Designing an antibody against a Nitrosomonas phage tail assembly chaperone

A lone arginine supplies the only positive charge at this site on a phage tail assembly chaperone from Nitrosomonas, where helices and loops mix acidic and hydrophobic side chains. The binder is an antibody Fv. Nothing here is measured: all structures and outcomes are computed predictions.

Target sequence: MAFKIAKNPTFKSRVEVDTPNHKGGHDRSTFMAEFSRTTVQELEELRKVPQADVMRRKLVGWDEFNGDDNQPVEYNEDTLEALISVPEALLGLTNAFWGSVVKGREKN

Starting design: VH: QVQLVQSGAEVKKPGSSVKVSCKASGGTENPNLISWVRQAPGQGLEYLGWIFLITGYPKYNEKFKGRVTITADKSTSTAYMELSSLRSEDTAVYYCARNEVTAPFTFTPLGYWGQGTMVTVSS VL: DVVMTQSPLSLPVTLGQPASISCRSSQSLVYSGGTSDLYWFQQRPGQSPRRLIYKASNRDSGVPDRFSGSGSGTDFTLKISRVEAEDVGVYYCMQYKPSPYTFGQGTKLEIK

Residues are numbered sequentially along each chain, not by an antibody convention. At the start, heavy-chain aromatic residues cover the target helix running from Glu77 to Ser85, while the light chain meets target Glu74, Glu77 and Asp78. Each step is compared with the current lead, the best design so far.

Step 1. What does light-chain T35L, in CDR-L1, do to predicted binding?

Result: Predicted binding is reduced, and the starting design stays. Light-chain Thr35 hydrogen-bonds to target Glu74, which a leucine side chain cannot do. That loss is a plausible cause, though the variant cannot be placed reliably on the target.

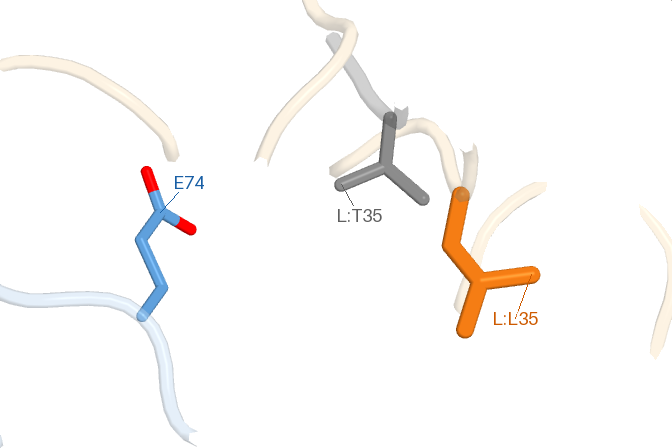
Light-chain T35L beside target Glu74, with the old side chain gray, the new one orange and the target residue blue. The close-ups each come from a single predicted structure, whose polar contacts are dashed; only those that persist from model to model count as bonds in the text.

Step 2. How does heavy-chain L33F, in CDR-H1, fare?

Result: The variant is predicted to bind more tightly and becomes the current lead. Leucine only grazes target Asp78, whereas phenylalanine rests against both Asp78 and Glu81. The broader contact with the helix seems to outweigh the losses: heavy-chain Trp50 and light-chain Tyr101 give up hydrogen bonds to target Glu77, and light-chain Tyr96 stops packing against Asp78.

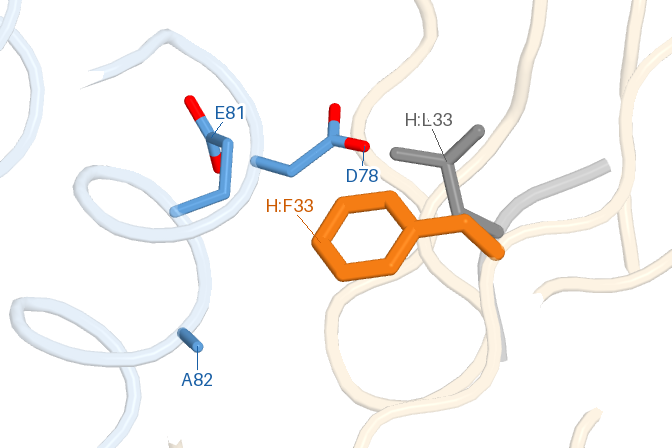
Heavy-chain L33F with target Asp78, Glu81 and Ala82.

Step 3. What follows from light-chain K55Y, in CDR-L2?

Result: This substitution is predicted to weaken binding and is dropped. Light-chain Lys55 forms a salt bridge with target Glu74. With tyrosine, the antibody sits differently and the new ring merely brushes target Lys48, suggesting that the charge pair helps set the orientation.

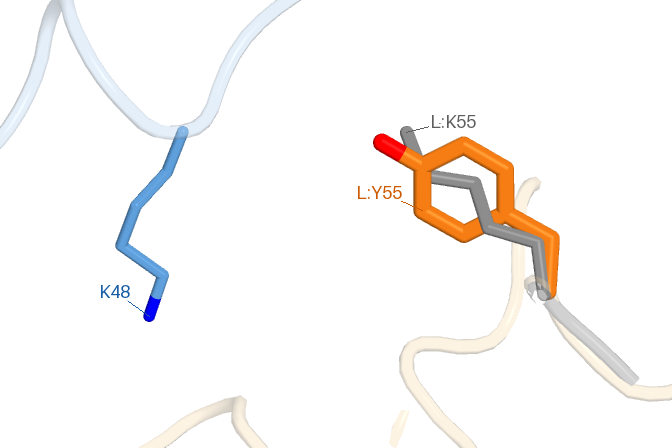
Light-chain K55Y near target Lys48, with the old binder overlaid on the new pose.

Step 4. How does heavy-chain F33I, exchanging the ring for a branched side chain, compare?

Result: Predicted binding is essentially unchanged, and the current lead keeps Phe33. Isoleucine stays against target Asp78 but loses Glu81. Meanwhile, light-chain Tyr96 regains its packing with Asp78 and light-chain Tyr101 its hydrogen bond to target Glu77, which may compensate.

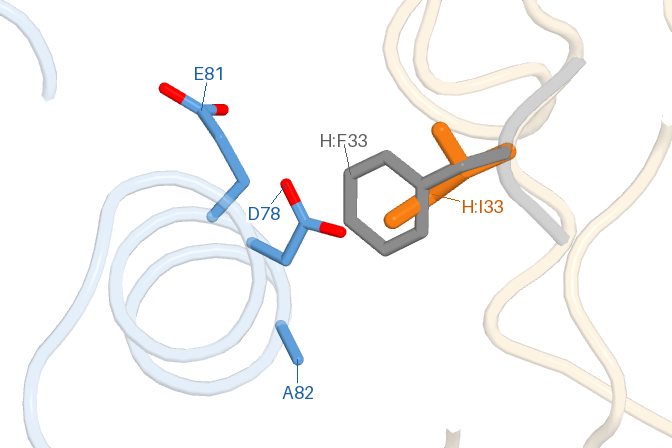
Heavy-chain F33I with target Asp78, Glu81 and Ala82.

Step 5. What happens with heavy-chain Y57E, in CDR-H2?

Result: Predicted binding is weaker, so Tyr57 stays. The tyrosine lies against target Arg56 and Glu81. Glutamate might in principle pair with that arginine, but the antibody adopts another pose in which it meets target Arg105. Loss of the ring and repulsion from Glu81 could both contribute.

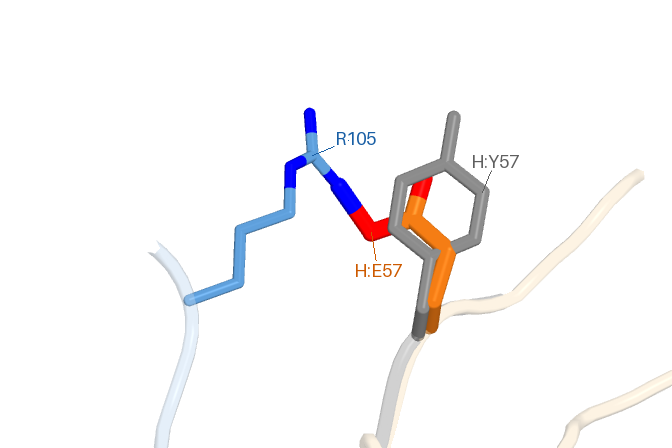
Heavy-chain Y57E near target Arg105, with the old binder overlaid on the new pose.

Step 6. What is the effect of heavy-chain E29L, in CDR-H1?

Result: The variant is predicted to bind more weakly and is set aside. Neither residue makes a consistent target contact. Elsewhere, heavy-chain Thr55 and Asn99 gain hydrogen bonds to target Glu81 and Asp78, respectively, and light-chain Tyr96 packs against Asp78. These gains do not explain the decline.

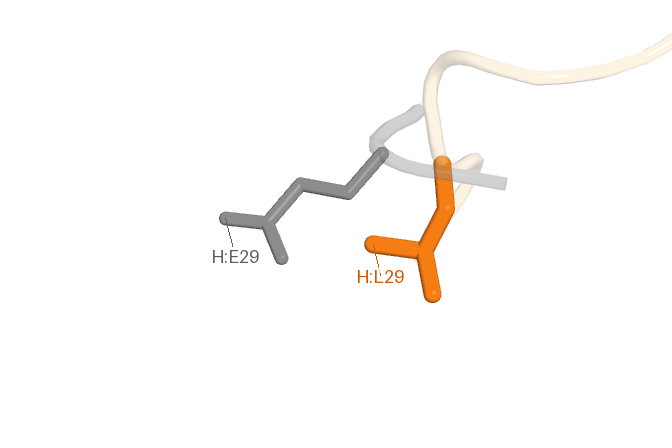
Heavy-chain E29L, with the old binder overlaid on the new pose and no target residue near enough to draw.

Step 7. Where does heavy-chain F33V leave the design?

Result: Predicted binding is reduced, and Phe33 remains. Valine holds neither of the ring's contacts with target Asp78 and Glu81. The same light-chain contacts return as with isoleucine, so the likely difference is that valine is too short to reach Asp78.

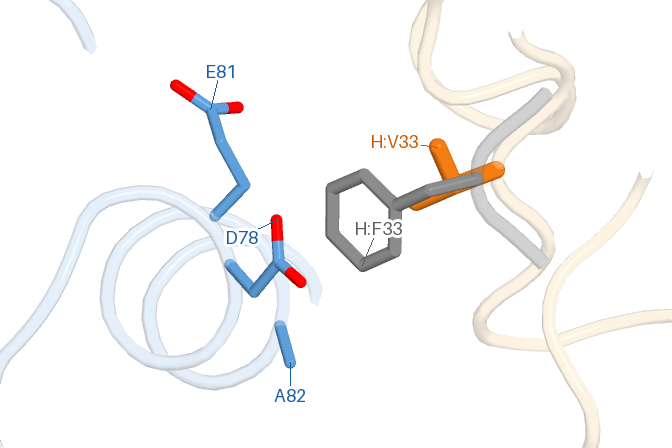
Heavy-chain F33V with target Asp78, Glu81 and Ala82.

Step 8. What about heavy-chain F33Y, which adds a hydroxyl to the ring?

Result: Predicted binding is far weaker, and the substitution is discarded. Phenylalanine fits against target Asp78 and Glu81, but the tyrosine variant has no dependable pose. Perhaps the hydroxyl lacks room or is buried without a suitably placed partner.

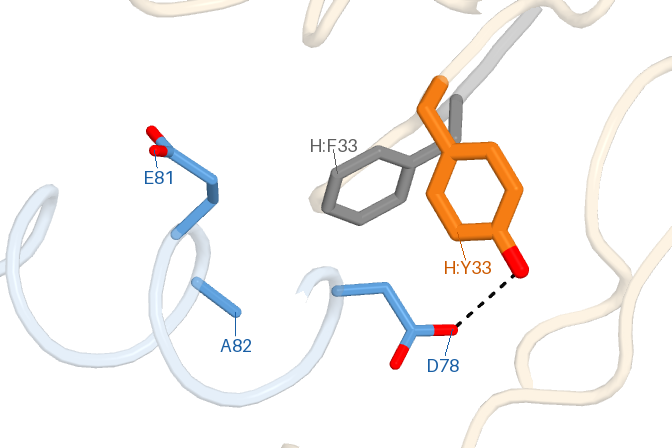
Heavy-chain F33Y with target Asp78, Glu81 and Ala82.

Step 9. How does the design respond to heavy-chain F52V, in CDR-H2?

Result: It is predicted to bind much more weakly, so Phe52 is retained. The ring spans target Glu81, Ala82 and Ser85, about one turn of helix. Valine probably cannot cover that surface, and the model finds no convincing placement for the variant.

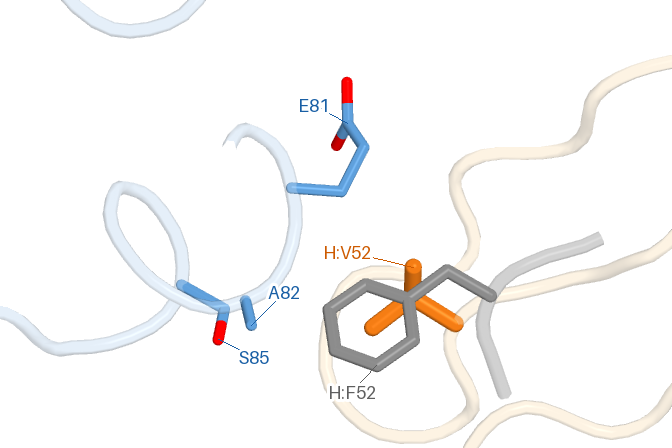
Heavy-chain F52V with target Glu81, Ala82 and Ser85.

Step 10. What comes of heavy-chain A103L, in CDR-H3?

Result: The substitution is predicted to weaken binding and is not kept. Alanine lightly touches target Asp68, while leucine settles against target Val86. Heavy-chain Phe33 and Trp50 gain packing with target Ala82 and Asp78, respectively, and heavy-chain Thr55 hydrogen-bonds to target Glu81. However, light-chain Lys55 loses its salt bridge to target Glu74, so the extra bulk may shift the interface at a net cost.

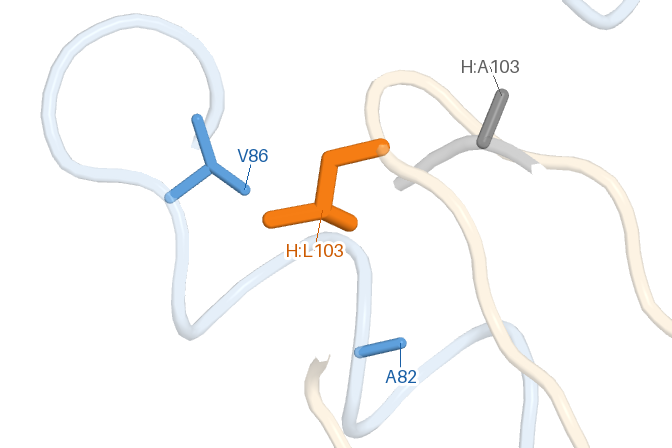
Heavy-chain A103L near target Ala82 and Val86, with the old binder overlaid on the new pose.

Step 11. How does heavy-chain F105R, also in CDR-H3, turn out?

Result: Predicted binding is greatly reduced, and the current lead stands. Heavy-chain Phe105 nestles among target Phe65, Val73, Ala82 and Leu83. Arginine would bring a charge into this hydrophobic pocket, which probably explains why no reliable complex emerges.

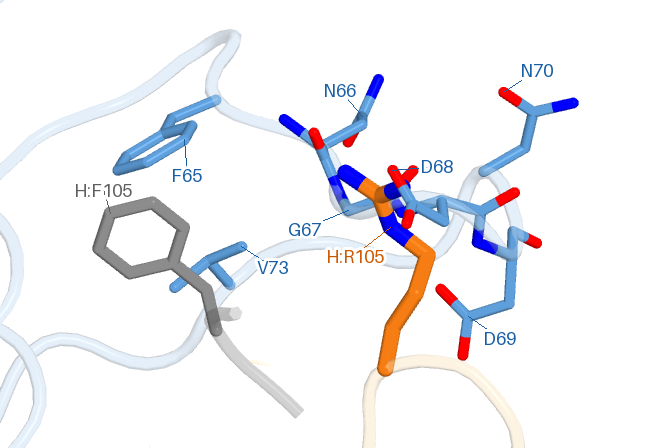
Heavy-chain F105R near target Phe65, Asp68 and Val73, with the variant overlaid on the earlier pose.

Step 12. What does light-chain Y96L, in CDR-L3, bring?

Result: The variant is predicted to bind far more weakly, so Tyr96 stays. In the current lead this tyrosine hydrogen-bonds to target Glu77, rather than Asp78 as at the start. Leucine leaves the pose uncertain, plausibly because it has neither the reach nor the hydroxyl to engage these acids.

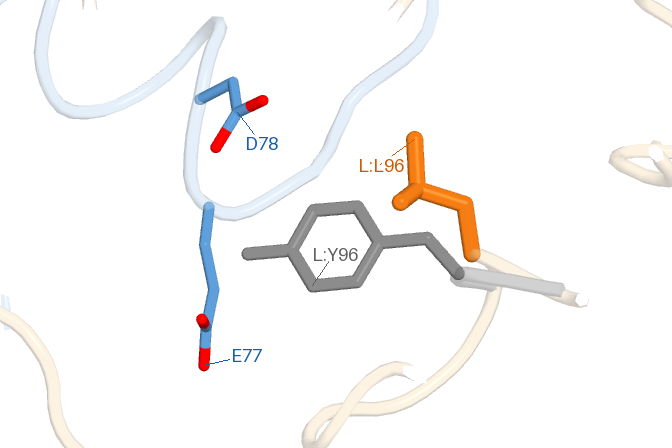
Light-chain Y96L near target Glu77 and Asp78, with the variant overlaid on the earlier pose.

Step 13. How does heavy-chain P31I, in CDR-H1, affect the design?

Result: Predicted binding is improved, and this becomes the current lead. Proline has no consistent target contact, while isoleucine just reaches target Ala82. Light-chain Tyr96 gains a backbone hydrogen bond to target Asn76 and packing with Asp78, and light-chain Tyr101 again bonds to target Glu77. Light-chain Thr35 and Lys55 lose their bonds to target Glu74. With so little direct contact, the benefit may come from the loop settling differently without its rigid proline.

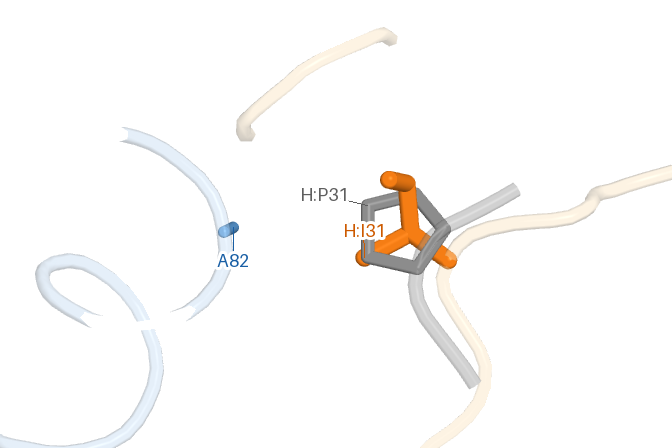
Heavy-chain P31I with target Ala82.

Step 14. What happens with heavy-chain I54K, in CDR-H2?

Result: This substitution is predicted to strengthen binding and is carried forward. Isoleucine makes no lasting contact, but lysine lies against target Ser85 and hydrogen-bonds to both its side chain and its backbone. Heavy-chain Ile31 also settles onto target Ala82. A long side chain tipped with a hydrogen-bond donor appears to suit this end of the helix.

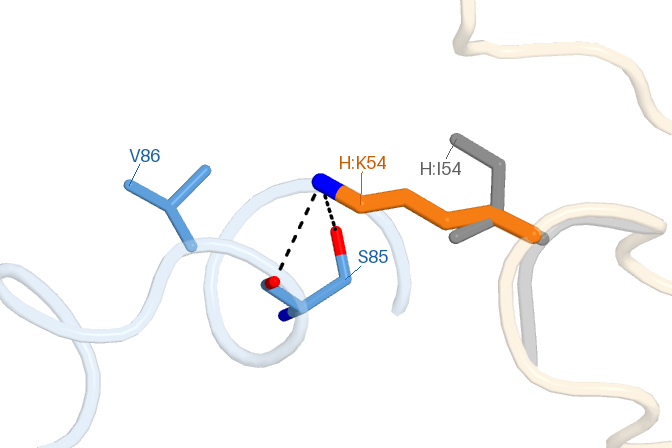
Heavy-chain I54K with target Ser85 and Val86.

The best design overall carries heavy-chain P31I+L33F+I54K and is predicted to bind far more tightly than the start. Its interface is modelled with confidence and again shows light-chain Thr35 and Lys55 bonding to target Glu74.

Final design: VH: QVQLVQSGAEVKKPGSSVKVSCKASGGTENINFISWVRQAPGQGLEYLGWIFLKTGYPKYNEKFKGRVTITADKSTSTAYMELSSLRSEDTAVYYCARNEVTAPFTFTPLGYWGQGTMVTVSS VL: DVVMTQSPLSLPVTLGQPASISCRSSQSLVYSGGTSDLYWFQQRPGQSPRRLIYKASNRDSGVPDRFSGSGSGTDFTLKISRVEAEDVGVYYCMQYKPSPYTFGQGTKLEIK

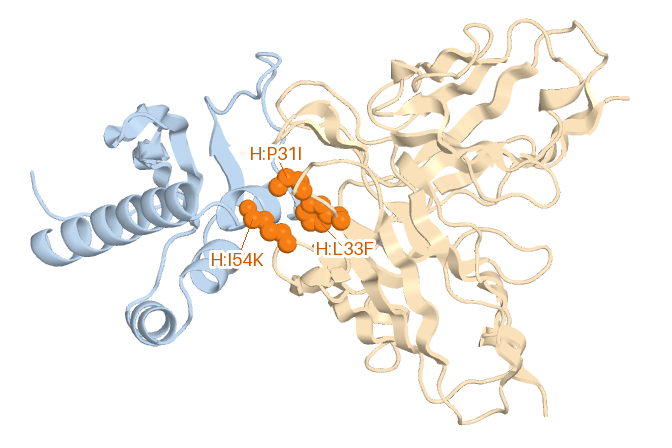
The whole final complex, with the target pale blue, the binder pale orange and the side chains of heavy-chain P31I+L33F+I54K as orange spheres.

For this target, the predictions favor an aromatic core with polar partners around it. Heavy-chain Phe105 fills the hydrophobic pocket, Phe52 covers the helix, and Tyr57 lies against target Arg56 and Glu81. Heavy-chain position 33 needs a nonpolar side chain that packs against target Asp78, with phenylalanine and isoleucine about equal. Isoleucine is favored at heavy-chain position 31, and lysine at 54 to reach target Ser85. Light-chain Thr35, Lys55 and Tyr96 supply hydrogen bonds and positive charge to the acidic stretch from target Glu74 to Asp78. Heavy-chain Trp50, Lys59 and Phe107 also line the interface, though no substitution tests them.

The predictions argue against shrinking or charging the tested core rings, apart from isoleucine at heavy-chain position 33, and against tyrosine at that position. They also disfavor leucine at heavy-chain positions 29 and 103, leucine in place of light-chain Thr35 or Tyr96, and tyrosine in place of light-chain Lys55.